The target was the NlpC/P60 domain-containing protein from Haematobacter.

Target sequence: MSAWWADYIGVEYGEEPGKFTCWSLVRQVYADQLGIDLPVYGEIEASDLLRVARAMDAGQASDGWIEVMEPREYDVILMRAPRGNGRVVHVGVVAGGGCLHVEQSTATCLVPLQHFSVAGRIKGFRRKSDEQTGNG

Starting minibinder sequence: MRRKIDRKEWVERYLREWEPFEREFRKLMEAVSSPGADLREFKRAYRRYRRAYKKMMRVLYEQVGGDPEDFELDDEDEEYEYYLRKILRNR

Predicted starting complex, target first:
Amino acid sequence: MSAWWADYIGVEYGEEPGKFTCWSLVRQVYADQLGIDLPVYGEIEASDLLRVARAMDAGQASDGWIEVMEPREYDVILMRAPRGNGRVVHVGVVAGGGCLHVEQSTATCLVPLQHFSVAGRIKGFRRKSDEQTGNG
Amino acid sequence: MRRKIDRKEWVERYLREWEPFEREFRKLMEAVSSPGADLREFKRAYRRYRRAYKKMMRVLYEQVGGDPEDFELDDEDEEYEYYLRKILRNR
């Protein structure tokens, strides 16, 4: 395939092997592309995403995540629900200038960051402070 | 259903629909961002974009056995208004 993110497209949402949750997709990308083993933060989807957001909200100090304003390839995208109360309930990863992510009842896909399905939900971007040493 | 499809065939189908979606979305963003954007041009661009987006998303639904009604319950009216507000802000 012509792009690294194409290998992830179409993988179904789920917790079983061979499928992704939103965070496990990010973990797989980091393992595959960057050689970085990101932690599993929780056992339940909702509480897992809260713990992910909390770890990343500490800035660069707690888990090496820094807040960035301009997205780059591999940055983690923190998102809220479309109609939620503003809490982080979803994540994705920057790929090809877009959002690579997977949600319940769909499969892994890539959409532009400005797309309505994600643009209003994006709360911010996080960069792993020691992972950007990969020659790119 | 889970993984009834050839992976490479699925990716090819997705990318075949993703390209027009991305292209029409970019045209929509240009129409929304242009000073003096014509509402007729916006409506035309939005309609083309929605058609491409729906085709791409149907590929996802068909490949994973999802409920098509979940997709068709999206907030199309709110999406339209979202882009319309961008046009009005540029006036």

All structures, and every verdict on whether a replacement strengthened, weakened or maintained binding, were computed rather than measured.

The first design made the replacement Y83R in helix 3 of the binder, where the tyrosine only grazed target Q114 and F116. Predicted binding was greatly reduced, and the starting sequence remained the current lead. The variant could not be placed reliably on the target, so no contacts were available to explain the loss.

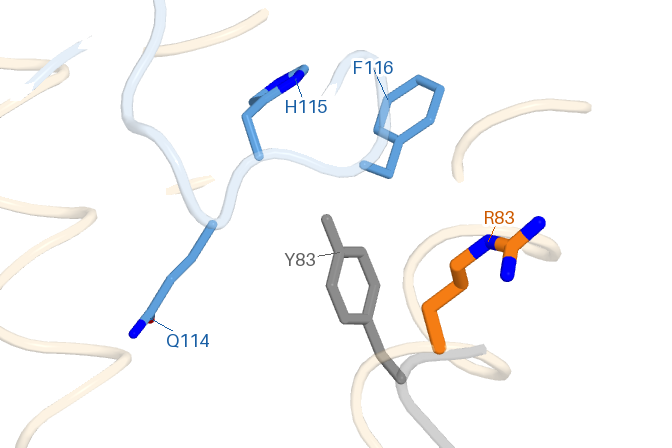
Binder Y83R near target Q114, H115 and F116, with the old side chain in gray, the new one in orange and target residues in blue. Each close-up shows one of several predicted models, with close polar atoms joined by dashes; some don't hold up in repeat predictions, and the text doesn't count them.

M29P changed a helix 1 methionine that lay against target Q114. The replacement was predicted to be tolerated but was not kept. Proline made no lasting target contact, while binder Y83 settled against target F116, suggesting that the methionine contact was dispensable or compensated for.

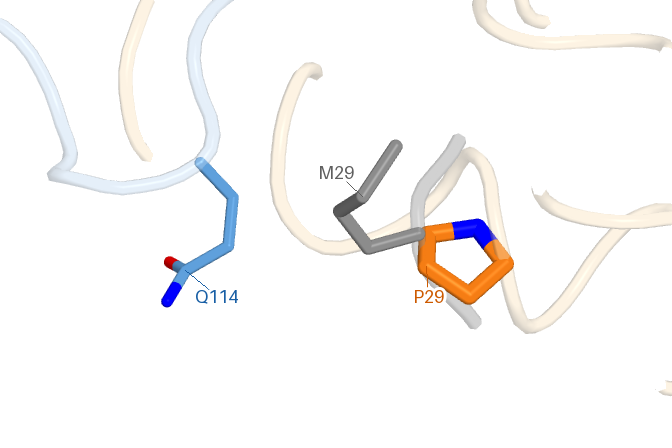
Binder M29P beside target Q114.

In helix 2, Y49F removed the hydroxyl from a tyrosine that both packed against and hydrogen-bonded to target H115. This design came out far behind the current lead in the prediction. No dependable bound arrangement emerged, possibly because the hydrogen bond had helped to position the binder.

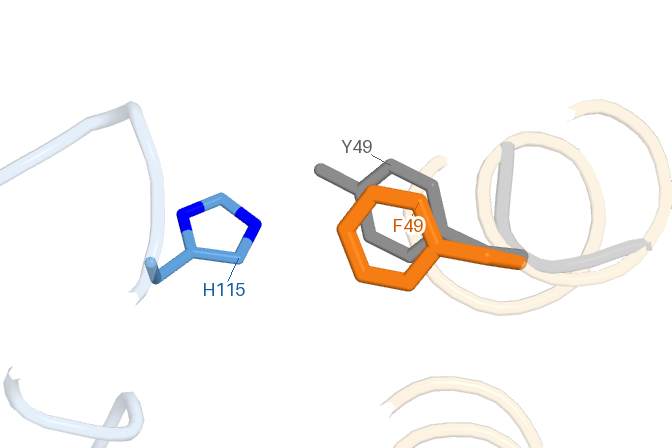
Binder Y49F, overlaid on the earlier design's pose, with target H115.

E78N neutralized a helix 3 glutamate that formed a salt bridge with target R83. Predicted binding was essentially unchanged, and the glutamate was retained. The asparagine rested against target F116 instead, so either the salt bridge contributed little or the new packing offset its loss.

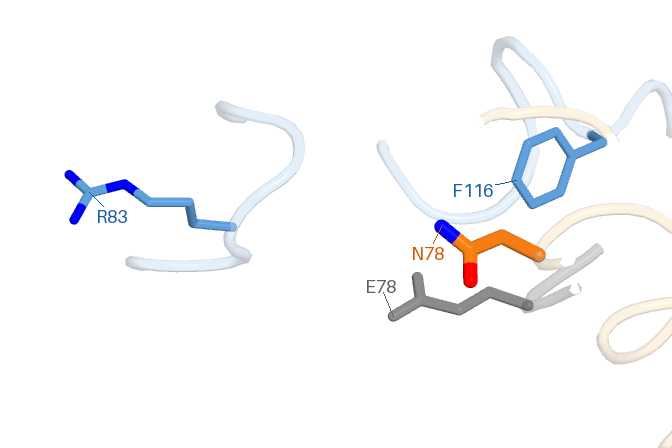
Binder E78N with target R83 and F116.

The next design carried Y82F, at a helix 3 tyrosine in contact with target F116. It came out ahead in the prediction and became the current lead. The phenylalanine kept that contact and also reached target A119, while binder Y83 joined the packing on F116. A ring without a polar hydroxyl probably suited this hydrophobic patch better.

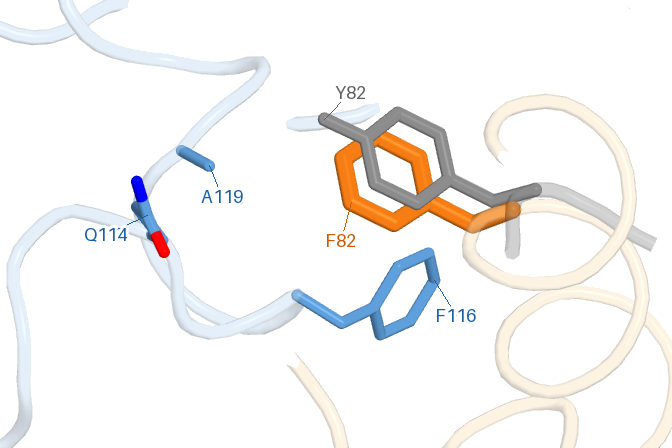
Binder Y82F among target Q114, F116 and A119.

Y14F altered a helix 1 tyrosine that, in the current lead, leaned on target I9. Predicted binding was improved, and the replacement was carried forward with Y82F. The phenylalanine still touched I9. The tyrosine's original hydrogen bond to the target L110 backbone had already disappeared before this change, so removing the hydroxyl may have spared the cost of burying an unpaired polar group.

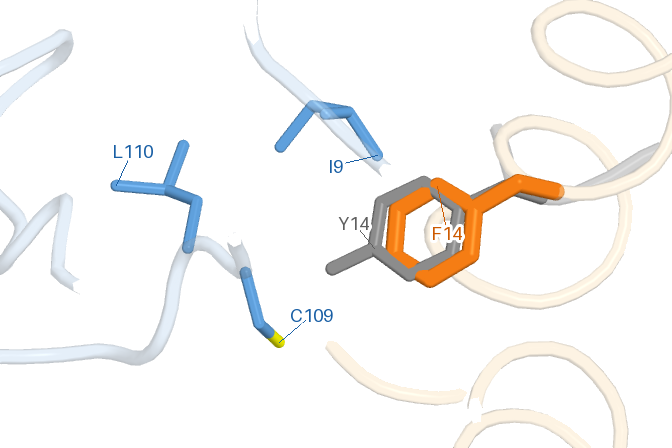
Binder Y14F with target I9, C109 and L110.

L60I was made in helix 2, where the leucine sat against target C109. It was predicted to be severely damaging and was discarded. The isoleucine touched target I9 as well as C109. Binder F14 and V64 gained contacts with target W5 and G10, respectively, but binder Q63 lost its hydrogen bond to the G10 backbone. Branching closer to the main chain may have shifted how the helix was seated, at a cost that the added contacts did not repay.

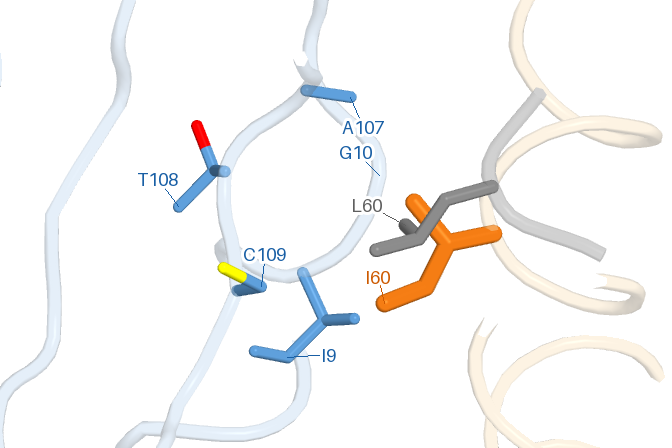
Binder L60I near target I9, G10, A107, T108 and C109.

V11I enlarged a helix 1 valine that touched target A6. The design finished about level with the current lead in the prediction and was not adopted. The isoleucine kept the A6 contact, and its extra carbon apparently offered no net benefit. Binder L60 lost its packing on target C109, and binder Q63 its hydrogen bond to target G10, suggesting that losing this bond did not alone explain the L60I result.

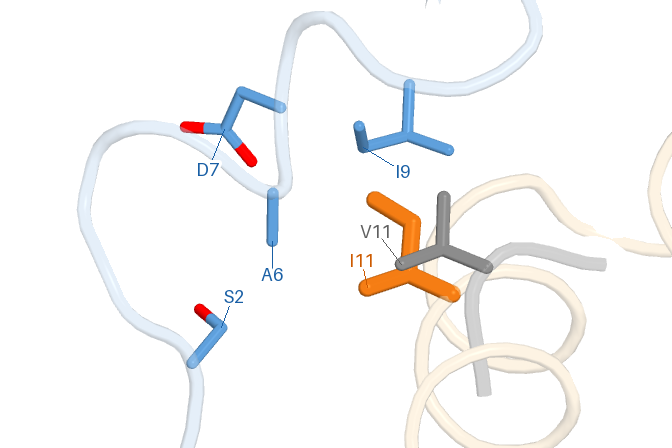
Binder V11I with target S2, A6, D7 and I9.

V64N replaced a helix 2 valine that lay against target E12. The replacement was predicted to be advantageous, and this design took over as the current lead. The asparagine stayed against E12, and binder D75 gained a contact with target F116. A polar amide was plausibly a better neighbor for the charged glutamate, although no hydrogen bond between them was seen.

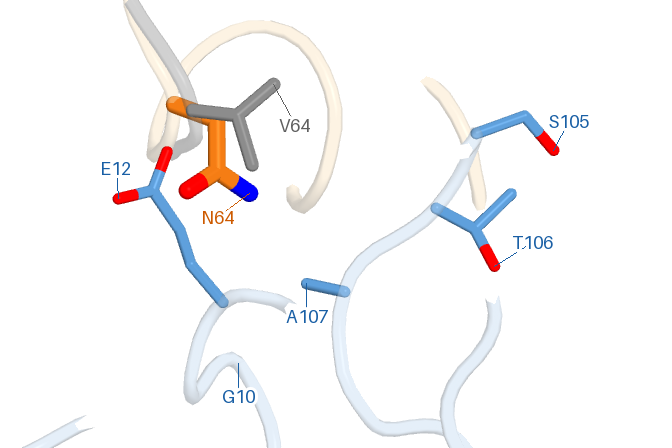
Binder V64N near target G10, E12, S105, T106 and A107.

Y49F was then introduced into this current lead, in which the tyrosine still packed against and hydrogen-bonded to target H115. Predicted binding fell sharply, so the tyrosine stayed. This time the complex could be modelled: the phenylalanine touched H115 without the hydrogen bond, and binder D75 lost its contact with target F116. Taken together, the two Y49F designs implied that the ring alone was insufficient here, unlike at binder positions 14 and 82.

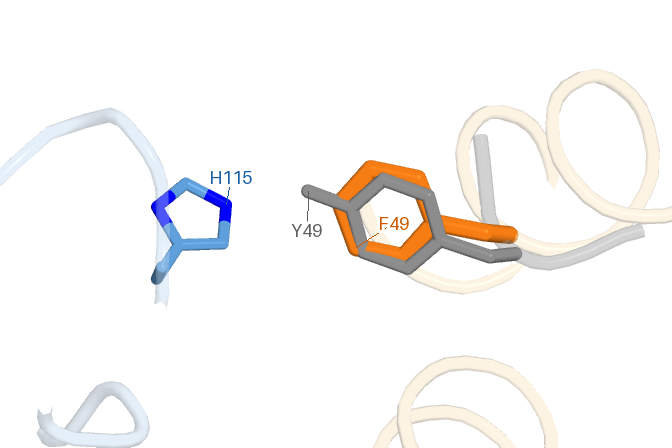
Binder Y49F beside target H115.

E79Q substituted an amide for the carboxylate of a helix 3 glutamate that rested on target F116. The prediction put this design far behind the current lead. Glutamine preserved the contact, so packing did not account for the result. The negative charge may have mattered, although E79 showed no salt bridge to the target.

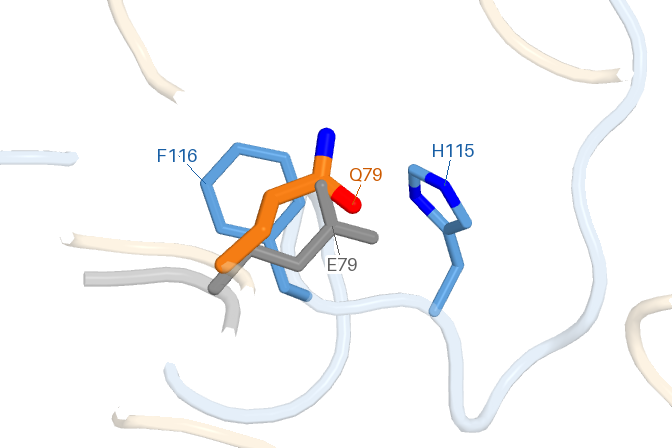
Binder E79Q with target H115 and F116.

In a binder loop, D75F replaced an aspartate that formed a salt bridge with target R83 and touched target F116. Predicted binding was reduced, and the aspartate was kept. The phenylalanine contacted F116 but could not pair with the arginine, a likely source of the loss. Elsewhere, binder W10 gained contacts with target I9 and G10, while binder Q63 lost its packing on G10.

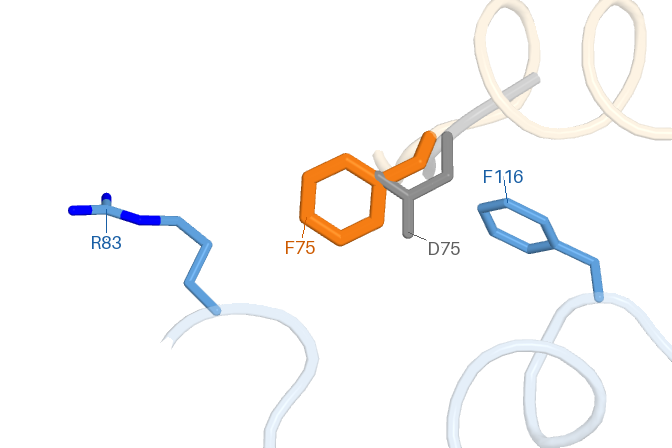
Binder D75F with target R83 and F116.

F25R changed a helix 1 phenylalanine that lay across target P112, Q114 and H115. The replacement was predicted to be highly damaging and was dropped. No trustworthy complex was obtained. A flexible, charged side chain was presumably a poor substitute for a flat, nonpolar ring on this target loop.

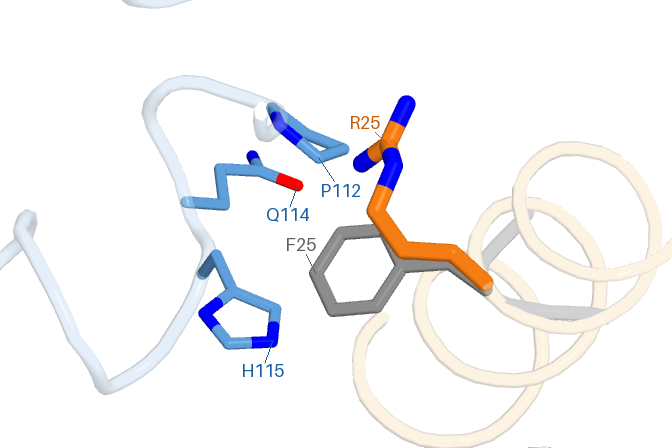
Binder F25R, overlaid on the earlier design's pose, with target P112, Q114 and H115.

W18H put a smaller ring in place of a helix 1 tryptophan that contacted target W5 and L110 and hydrogen-bonded to the L110 backbone. Predicted binding was improved, making this design the current lead. The histidine retained only the W5 contact, so the contacts did not explain the gain. A less bulky side chain may simply have been easier to accommodate.

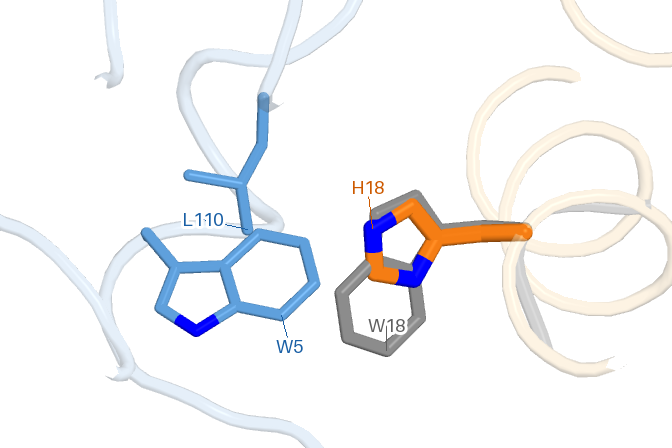
Binder W18H with target W5 and L110.

E79I placed a hydrophobic residue at the helix 3 position where glutamate met target F116. This design fell far behind the current lead in the prediction. The isoleucine still touched F116, but contacts shifted elsewhere. Binder W10 and Y53 reached target G10 and F116, respectively, and binder H18 hydrogen-bonded to the target L110 backbone. Meanwhile, binder M57, N64 and D75 lost their respective contacts with target T106, E12 and F116. Both glutamine and isoleucine lacked the negative charge, which made its loss the simplest shared explanation.

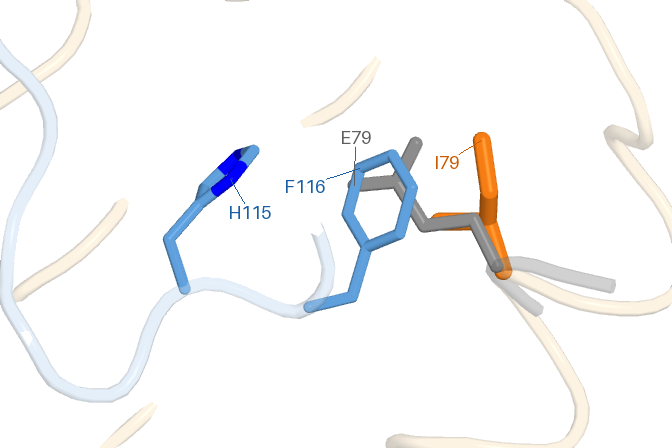
Binder E79I with target H115 and F116.

L60I was also tested in the current lead, where the helix 2 leucine still abutted target C109. Predicted binding was greatly reduced, and the leucine was retained. The isoleucine kept that contact, and no other contact changes appeared to explain the loss. Its β-branched shape or weaker preference for helices could have accounted for both L60I results.

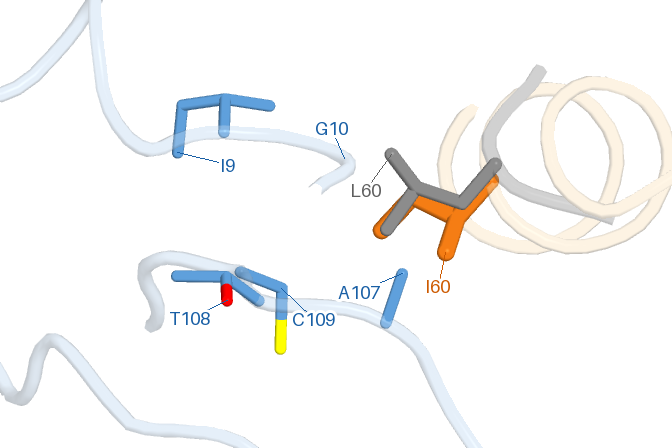
Binder L60I among target I9, G10, A107, T108 and C109.

Q63R exchanged a helix 2 glutamine lying against target G10 for a longer, positively charged residue. The design came out behind in the prediction and was not kept. The arginine maintained the packing and hydrogen-bonded to the backbone of target I9 and G10, while binder F14 gained a contact with target W5. These additions left the loss unexplained, although partly shielding a charge from water may have cost more than the hydrogen bonds returned.

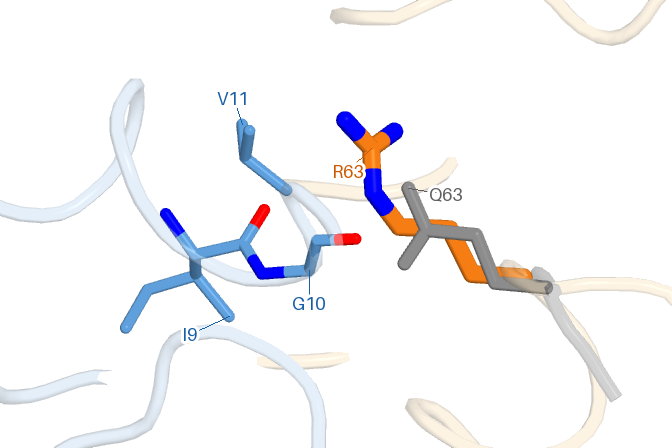
Binder Q63R with target I9, G10 and V11.

The best design overall combined Y14F, W18H, V64N and Y82F, and its predicted binding was greatly improved over that of the starting minibinder.

Final sequence: MRRKIDRKEWVERFLREHEPFEREFRKLMEAVSSPGADLREFKRAYRRYRRAYKKMMRVLYEQNGGDPEDFELDDEDEEYEFYLRKILRNR

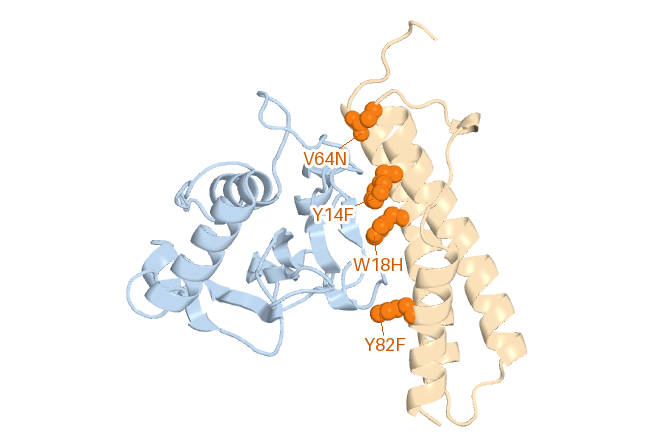
The whole final complex, with the target in pale blue, the binder in pale orange and the side chains that differ from the start as orange spheres.

Overall, the predictions favored a binder that surrounded target P112, Q114, H115 and F116 with aromatic side chains. In the confidently modelled final interface, binder F21 and F25 covered target P112 and H115, binder Y49 and Y53 also met H115, and binder F82 and Y83 packed against target F116. Tyrosine was preferred at position 49, apparently for its hydrogen bond, whereas phenylalanine was preferred at position 82. Nearby, acidic residues were favored at binder positions 75 and 79, while positions 29 and 78 tolerated the replacements tried.

Along the target stretch from W5 to E12 and at target C109, the predictions favored phenylalanine at binder position 14, histidine over tryptophan at 18, leucine at 60, and neutral amides at 63 and 64. They argued against arginine at binder positions 25, 63 and 83, isoleucine at 60, removal of the Y49 hydroxyl, and uncharged substitutes for D75 or E79. Extra contacts alone were a poor guide to predicted binding, which appeared to depend more on matching the shape and polarity of each side chain to its site.